The target, a ketosteroid isomerase homolog from Promicromonosporaceae: MVSTWAGFQAAQRSALAALVAGDPHGFQQLWDHTPDVSLLGAFGGVARGWDEVRDRLAAVAVTYGNGVYRRLDQLDEHVHGDTAWMVHVEEIHSRSATGEREVRERRVTKVYRRGEDGWRIVHMHSDPLVSSSFPDGDDGGNGG
The starting binder, a 93-residue helical minibinder: MDDDEDVRRMLRRLERVLRDAIANVAESSRTGEPDREKDSRIIREMVEVHEFLQDRNLPLADDLRDIMRVYLRDGDAKELRRLVRRFERKALR

Predicted complex (target, then binder):
């Protein structure tokens, strides 16, 4: 297991690439497997505890199926002792069953805890990135 | 032969799971509170069947993926029921 924060980040990038391509196993192994983990995904729903998080990650991988990351921009990174969090924007491309291109944009926050075996994910919250344009600006805000 | 019987058995298992999924979504809409334990079981079952279909290169795997996508998004029971009926017409008739 990788015990440095930089090494964990590299493992996480590889595991996320596999996740969106349909293979959840590497990403599942980066989580703590304890009752106090949680996942609030952009697909909706609340998973609490490892069993629920594990199952939801497996389903998430299925729903992406053949996805690839096109963008993964880190906005924030904070490491303080045995606790860390990271905020990023991601852009995932996949194809639907009919072959149509699908693009999913998300803002993601992950919280991490360092234990004896290294860093682990304990929480992930994603939401859709919905404000790429300004749909209704009375005051003439920037549209893009 | 055994492969055809295995596929039929798995699809009948899935039929029961999909009916549970529709019921769970409808109940969650009425109560405002998801039954997380039932939800996790339904998700696990769908994933297992999807792996089975994917391993055999059955096109129904893509249809199940679409159903799972709607289920995970807390889609209304109506949309989920529509997709499930379409799936059943392809798979069980």
């Amino acid at each position: 297991m990788v015990s440095t924060w930089a090494g964990f980040q590299a493992a996480q990038r590889s595991a996320l690439a596999a996740l969106v391509a349909g293979d959840p196993h590497g990403f599942q192994q980066l989580w703590d497997h304890t009752p106090d983990v949680s996942l609030l995904g952009a697909f909706g729903g609340v998973a609490r505890g490892w069993d629920e998080v594990r199952d939801r990650l497996a389903a998430v991988a299925v729903t992406y199926g053949n996805g690839v990351y096109r963008r993964l921009d880190q906005l924030d990174e904070h490491v303080h002792g045995d606790t860390a969090w990271m905020v990023h924007v991601e852009e995932i491309h996949s194809r639907s069953a009919t072959g149509e291109r699908e693009v999913r944009e998300r803002r993601v926050t992950k919280v991490y805890r360092r234990g004896e075996d290294g860093w682990r994910i304990v929480h992930m919250h994603s939401d859709p990135l919905v404000s790429s344009s300004f749909p209704d600006g009375d005051d003439g805000g920037n549209g893009g | 032969m055994d492969d055809d019987e295995d596929v039929r058995r798995m699809l009948r298992r899935l039929e029961r799971v999909l009916r549970d999924a529709i019921a769970n979504v409808a109940e969650s809409s009425r109560t405002g509170e998801p039954d997380r334990e039932k939800d996790s079981r339904i998700i696990r079952e769908m994933v297992e069947v999807h792996e089975f279909l994917q391993d055999r290169n059955l096109p129904l795997a893509d249809d199940l993926r679409d159903i799972m996508r709607v289920y995970l998004r807390d889609g209304d029971a109506k949309e989920l029921r529509r997709l499930v009926r379409r799936f059943e017409r392809k798979a069980l008739r």

The site on the target is a patch of mixed character. One helix supplies D51, E52, R54, D55 and R56, then A58, A59, V60, V62, T63 and Y64, so it is charged at one end and mostly greasy at the other. Around it lie F43, G44 and G45 in a loop, V46 and A47 in one strand, and S94 to S96, E102 and R104 in or near others. The binder meets this surface with its helices 2 and 3. On helix 2, R36 pairs with the target's E52, D39 with R56, and R44 with D55, while S40 hydrogen-bonds to D55. On helix 3, M68 and L72 cover A59, R65 lies along V62 and T63, and R69 pairs with E102 while sitting close to R104. Both the structures and the effects on binding described here are computed from models; no experiment has tested them.

The starting design is the first reference, and round 1 makes three changes to it: P34T + M68I + D74E. For binding to the target, the set is predicted to be beneficial, and all three are carried forward. Position 34, in a loop, has no steady contact with the target before or after. On helix 3, M68 rests against A59 and V62; I68 keeps A59 and trades V62 for T63. In the loop after that helix, D74 only grazes F43 and G45, whereas E74 hydrogen-bonds to the backbone of G45. The longer acidic side chain probably helps by reaching the target better, though the three changes can't be separated.

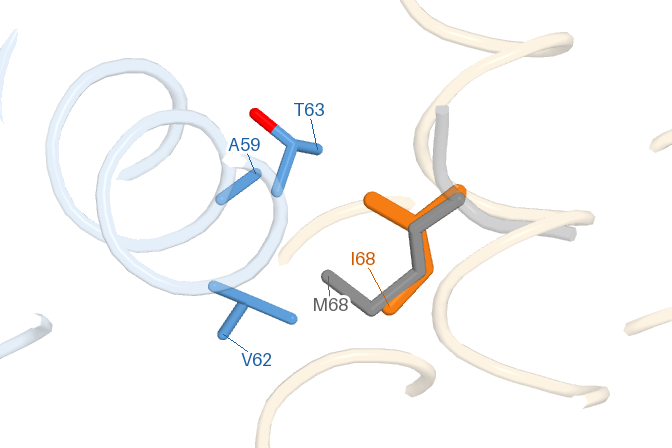
Close-up of M68I with the target's A59, V62 and T63; the old side chain is gray, the new one orange and the target's residues blue. Only one of the repeated predictions is pictured each time, with dashes for its possible hydrogen bonds; a bond that most other predictions lack is treated as absent in the text.

Round 2 tries Q54K + D62N + R69E. Should these be made, recognition of the target is predicted to improve, so they join the reference. On helix 3, R69 pairs with the target's E102 but crowds R104, a like charge. E69 reverses the arrangement: it pairs with R104 and touches F43 as well as T63. Removing that repulsion is a likely part of the gain. N62 keeps its predecessor's contact with A97, and K54, on helix 2, only brushes G65. E74 now forms a salt bridge with R56 in place of its hydrogen bond to G45.

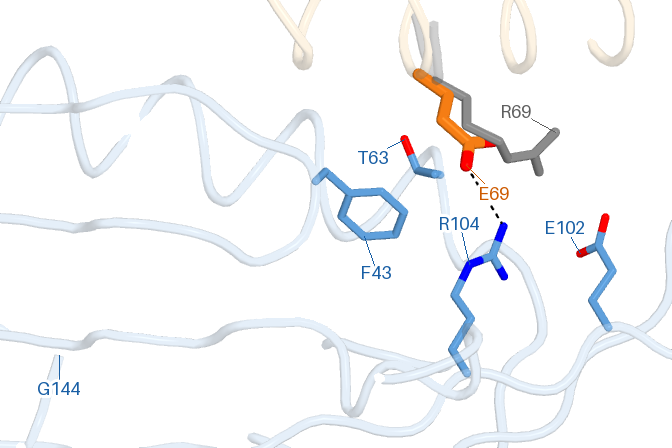
Close-up of R69E with the target's F43, T63, E102, R104 and G144.

Round 3 takes R44A + E69Q + L72I. Swapping them in is expected to leave the binder much weaker against the target, and the reference stands. R44, on helix 2, pairs with D55; A44 has no steady contact at all. Q69 still touches F43 and T63 but no longer pairs with R104. I72 keeps everything L72 had: F43, A59 and a hydrogen bond from its own backbone to R56. The likeliest reason for the drop is the loss of two charge pairs at once.

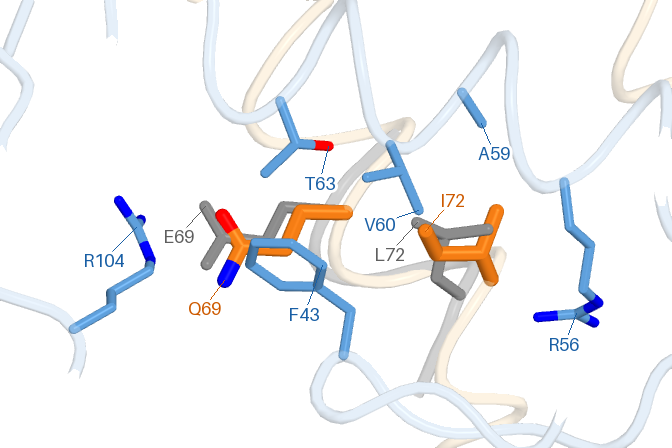
Close-up of L72I and E69Q with the target's F43, R56, A59, V60, T63 and R104.

Round 4 combines I68M + E69L + L72I on the target: a probable impairment, by the model's estimate, so none is kept. M68 regains V62 alongside A59. L69 holds on to F43 and T63 but gives up the salt bridge with R104, and I72 exchanges A59 for R56. Elsewhere, E74 loses its salt bridge with R56. A plausible reading is that a greasy side chain at 69 can't replace the charge that answers R104.

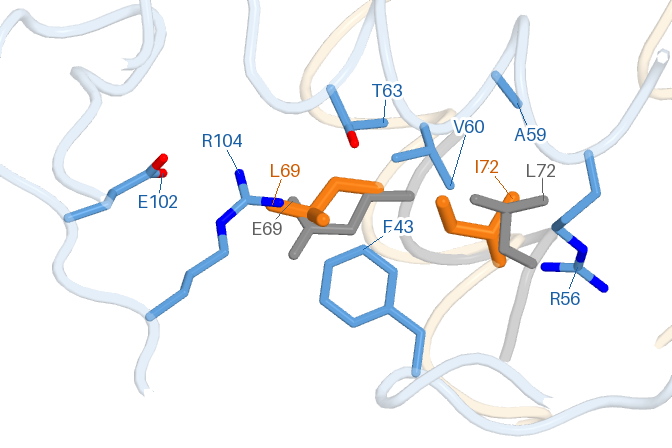
Close-up of L72I and E69L with the target's F43, R56, A59, V60, T63, E102 and R104.

Round 5 places three tyrosines on helices 2 and 3, S40Y + R44Y + I68Y in the binder; the prediction is that this greatly weakens binding to the target, and the reference is unchanged. In the reference, S40 hydrogen-bonds to D55, R44 forms a salt bridge with the same residue, and I68 sits on A59. The model can't place the variant reliably, so its new contacts can't be read. Three bulky rings where smaller or charged side chains fitted may simply be too much for this surface.

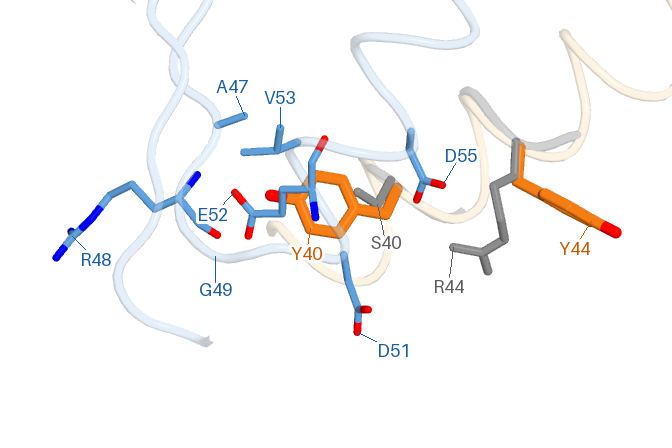
S40Y and R44Y, with the variant laid onto the earlier design's pose, near the target's A47, R48, G49, D51, E52, V53 and D55.

Round 6 brings D39H + S40L + N62D + E69P. For this variant, we'd expect binding to be weaker than the reference's, and the changes are dropped. H39 merely grazes R56, where D39 formed a salt bridge. L40 spreads over D51, E52 and D55 but loses the hydrogen bond to D55. D62 still reaches A97, while P69 keeps F43 and T63 without the pairing to R104. R65 also loses its salt bridge with E102. Fewer charge pairs probably explain the result, though no single change can be blamed.

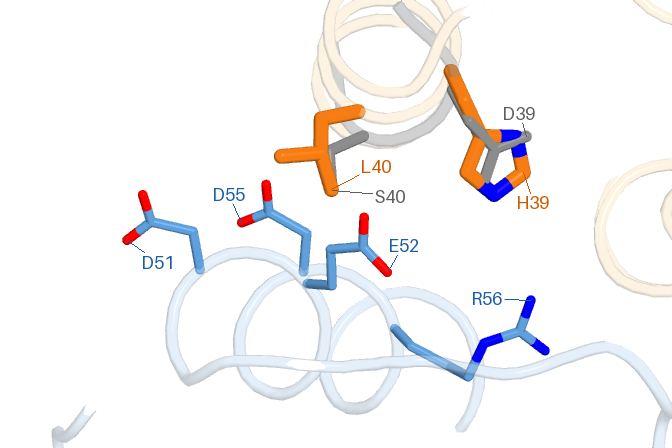
Close-up of S40L and D39H with the target's D51, E52, D55 and R56.

Round 7 makes D39I + N62H + R65F. For binding to the target, this trio is predicted to be harmful, and the reference holds. I39 has only a loose contact with R56, and H62 loses most of N62's hold on A97. On helix 3, R65 lies on V62 and T63, hydrogen-bonds to the backbone of T63 and pairs with E102. F65 covers V62, T63 and A97 but makes none of the polar contacts. An aromatic ring has no charge to offer E102, which is a likely part of the cost.

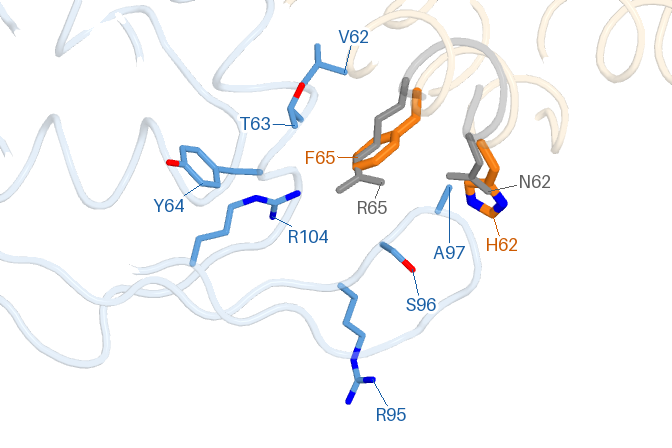
Close-up of R65F and N62H with the target's V62, T63, Y64, R95, S96, A97 and R104.

Round 8 tests N24F + E33R + R65Q. Should these be made, recognition of the target is predicted to deteriorate, so the reference stays. Positions 24, on helix 1, and 33, in a loop, have no steady contact with the target in either version. Q65 keeps V62 and the hydrogen bond to the backbone of T63 but loses the salt bridge with E102. That makes R65Q the leading suspect, since glutamine is polar but uncharged; effects away from the interface can't be excluded.

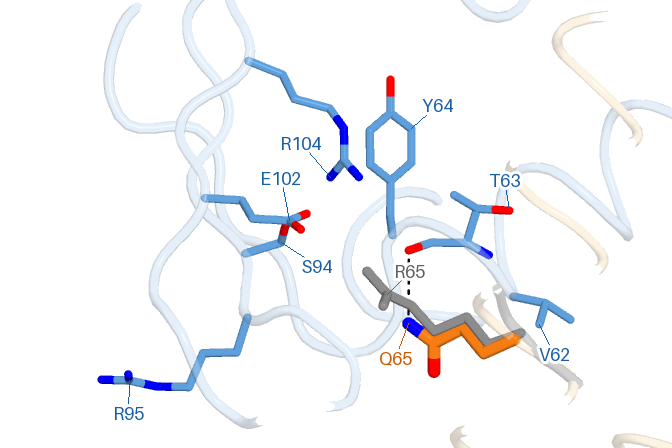
Close-up of R65Q with the target's V62, T63, Y64, S94, R95, E102 and R104.

Round 9 joins R36N + R65Q + L72F + E74I. Swapping these in is predicted to leave the binder a far weaker partner for the target, and none is kept. N36 still touches E52 but can't form R36's salt bridge, and Q65 again gives up E102. F72 covers F43, R56 and A59, yet the backbone hydrogen bond to R56 is gone. I74 only skims G45 and no longer pairs with R56. Three lost salt bridges are the simplest explanation.

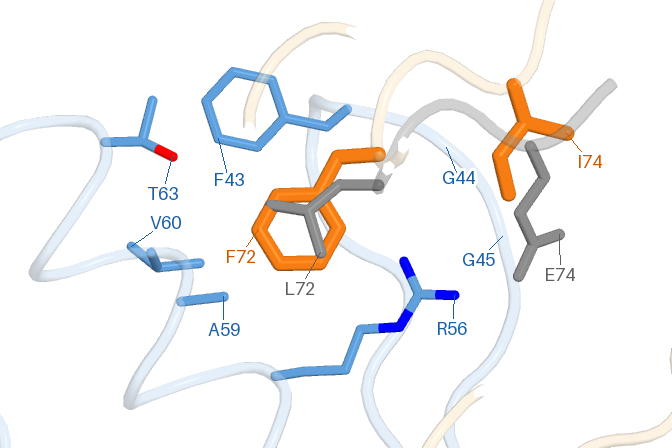
Close-up of L72F and E74I with the target's F43, G44, G45, R56, A59, V60 and T63.

Round 10 sets R36Y + D39N + E69R + R73I on the target: a probable impairment, and a large one by prediction, so the reference remains. Y36 leaves E52 and settles on V46, and N39 makes no steady contact. R69 pairs with E102 but is again close to R104, and R65 loses its own salt bridge with E102. I73, like R73, has only slight contact with F43. Renewed repulsion at R104 probably contributes, alongside the lost pairing at 36.

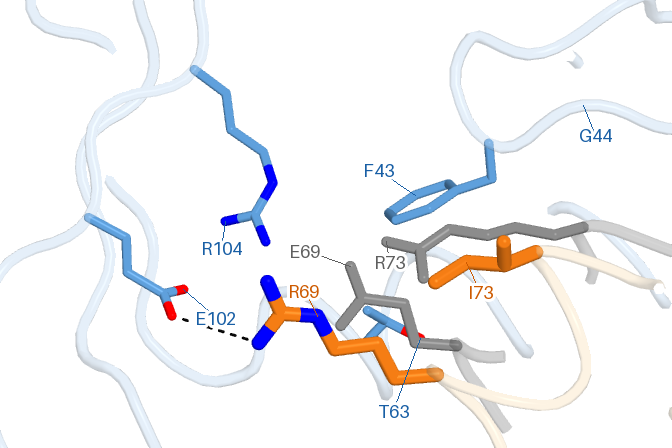
Close-up of E69R and R73I with the target's F43, G44, T63, E102 and R104.

Round 11 changes one helix 1, one helix 2 and one loop position, S29E + D39A + D76S in the binder; the prediction is that this leaves binding to the target about as it is, and the reference isn't replaced. Positions 29 and 76 have no steady contact before or after. A39 gives up the salt bridge with R56, and E74 loses its own, while S40 gains E52 and L72 gains V60. The D39 salt bridge may therefore matter little, or its loss may be offset by these small gains.

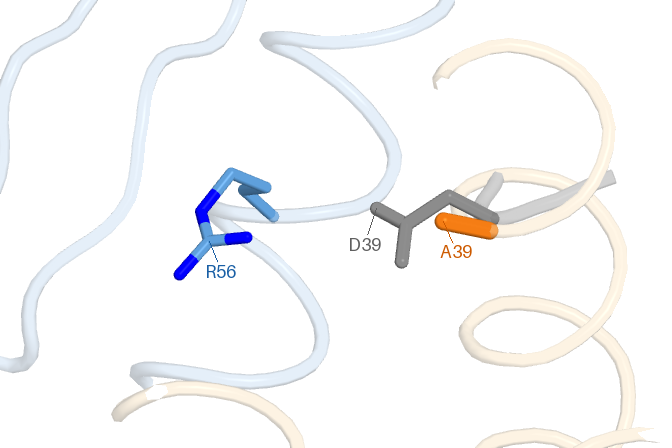
Close-up of D39A with the target's R56.

Round 12 offers K54S + I68T + R73M. For this variant, we'd expect binding to be weaker than the reference's, and nothing is carried over. S54 loses a slight contact with G65. T68 touches A59 and V62, and M73 settles on F43 with a backbone-to-backbone hydrogen bond. The contact list looks no poorer, so it doesn't explain the result well. One possibility is that threonine, being more polar than isoleucine, suits the greasy surface around A59 less.

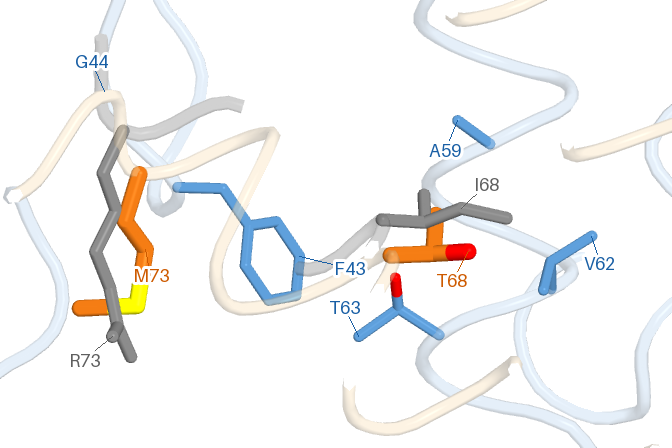
Close-up of I68T and R73M with the target's F43, G44, A59, V62 and T63.

Round 13 introduces S29E + D39L + I43F + N57G. For binding to the target, the set is predicted to be beneficial, and all four enter the reference. Positions 29 and 57 have no steady contact in either version. L39 grazes R56 without the old salt bridge. On helix 2, I43 lies against D55 and R56; F43 keeps both and adds the target's A59. E74 also gains a hydrogen bond to the backbone of V46. The larger aromatic side chain at 43 is a likely contributor, but the set isn't taken apart.

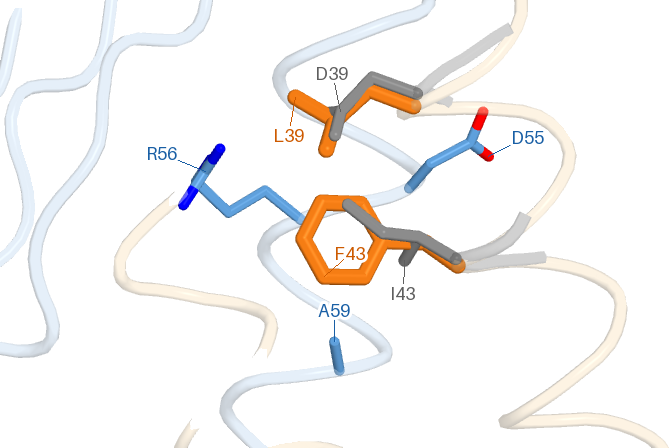
Close-up of I43F and D39L with the target's D55, R56 and A59.

Round 14 applies L72I + R73A + E74D. Should these be made, recognition of the target is predicted to deteriorate sharply, so the reference is kept. I72 loses R56 from its side-chain contacts but keeps the backbone hydrogen bond, and A73 has the same faint contacts as R73. The clear difference is at 74: E74 pairs with R56 and hydrogen-bonds to the backbone of V46, while D74 has no steady contact. Aspartate carries the same charge on a shorter side chain, so reach is the probable problem.

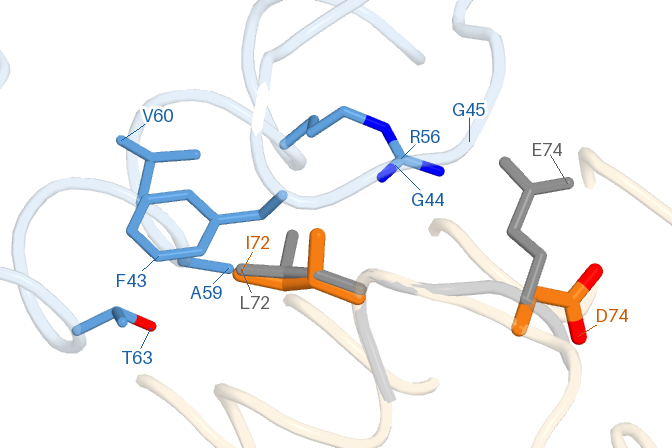
Close-up of L72I and E74D with the target's F43, G44, G45, R56, A59, V60 and T63.

Round 15 puts in F43W + E69V + L72I. Swapping them in is expected to leave the binder far weaker against the target, and the reference stands. W43 keeps D55 and R56 but loses A59. V69 retains only T63, giving up the target's F43 and the salt bridge with R104. I72 keeps its side-chain contacts but not its backbone hydrogen bond to R56. The missing charge at 69 is a likely factor, as in earlier rounds.

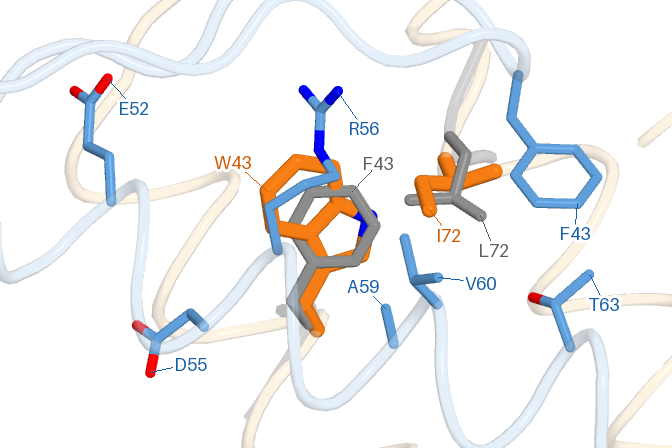
Close-up of L72I and F43W with the target's F43, E52, D55, R56, A59, V60 and T63.

Round 16 pairs two helix 2 changes with one on helix 3: R36E + S40R + L72I on the target, a probable impairment, predicted to be large. None is adopted. R36 pairs with E52 and hydrogen-bonds to the backbone of V46; S40 hydrogen-bonds to D55; L72 covers F43, R56, A59 and V60. The variant has no reliably modeled placement, so what replaces these contacts is unknown. Glutamate at 36 would bring a negative charge towards E52, which probably hurts.

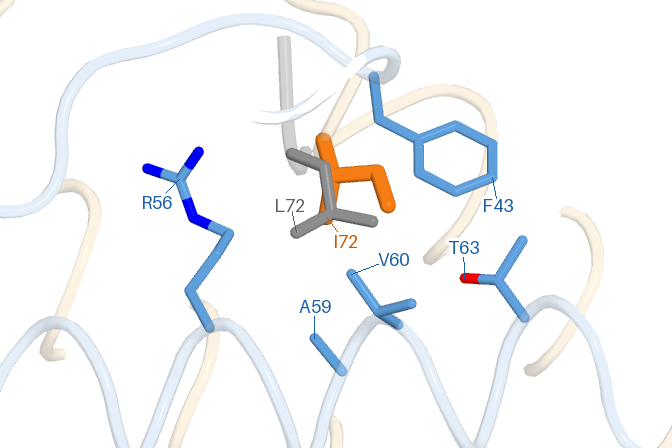
Close-up of L72I with the target's F43, R56, A59, V60 and T63.

The best design is therefore the one from round 13, with a predicted affinity far better than the starting binder's: MDDDEDVRRMLRRLERVLRDAIANVAESERTGETDREKLSRIFREMVEVHEFLKDRGLPLANDLRDIIEVYLREGDAKELRRLVRRFERKALR

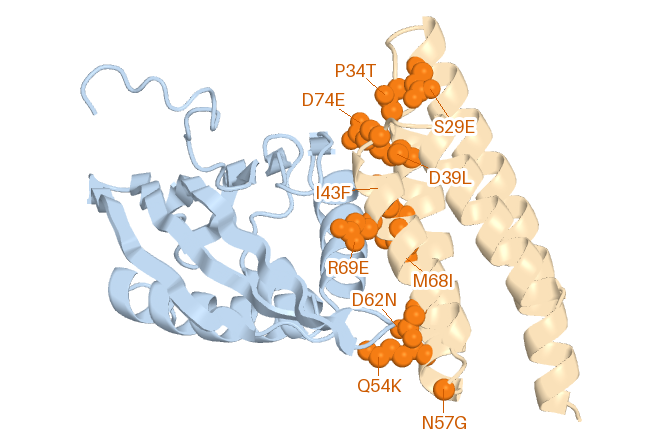
The whole final complex, with the target pale blue, the binder pale orange and the side chains that differ from the start shown as orange spheres.

What this target wants, as far as the predictions go, is a binder that answers its charges one by one and covers the greasy stretch between them. No change is ever tested alone, so each lesson is a tendency. On helix 2, the predictions favor arginine at 36 and 44, facing E52 and D55; every set that replaces either one does much worse. Serine at 40 keeps a hydrogen bond to D55, and the larger side chains tried there all come in losing sets. At 43, phenylalanine appears in a winning set and reaches A59, while tryptophan comes in a losing one. Position 39 looks more forgiving: its salt bridge with R56 is absent from the best design.

On helix 3, arginine at 65 spans V62, T63 and E102, and neither glutamine nor phenylalanine does well in its place. Glutamate at 69 suits R104; uncharged replacements and a return to arginine all fall in losing sets. Isoleucine at 68 and leucine at 72 are the favored greasy contacts around A59, though the case against isoleucine at 72 is weak because it always arrives with other changes. Asparagine at 62 is the favored partner for A97. In the loop beyond, glutamate at 74 has the reach and the charge for R56, which aspartate and isoleucine don't match. The things to avoid are positive charge crowding R104, negative charge facing E52, and giving up a salt bridge for greasy contact alone, with position 39 the apparent exception.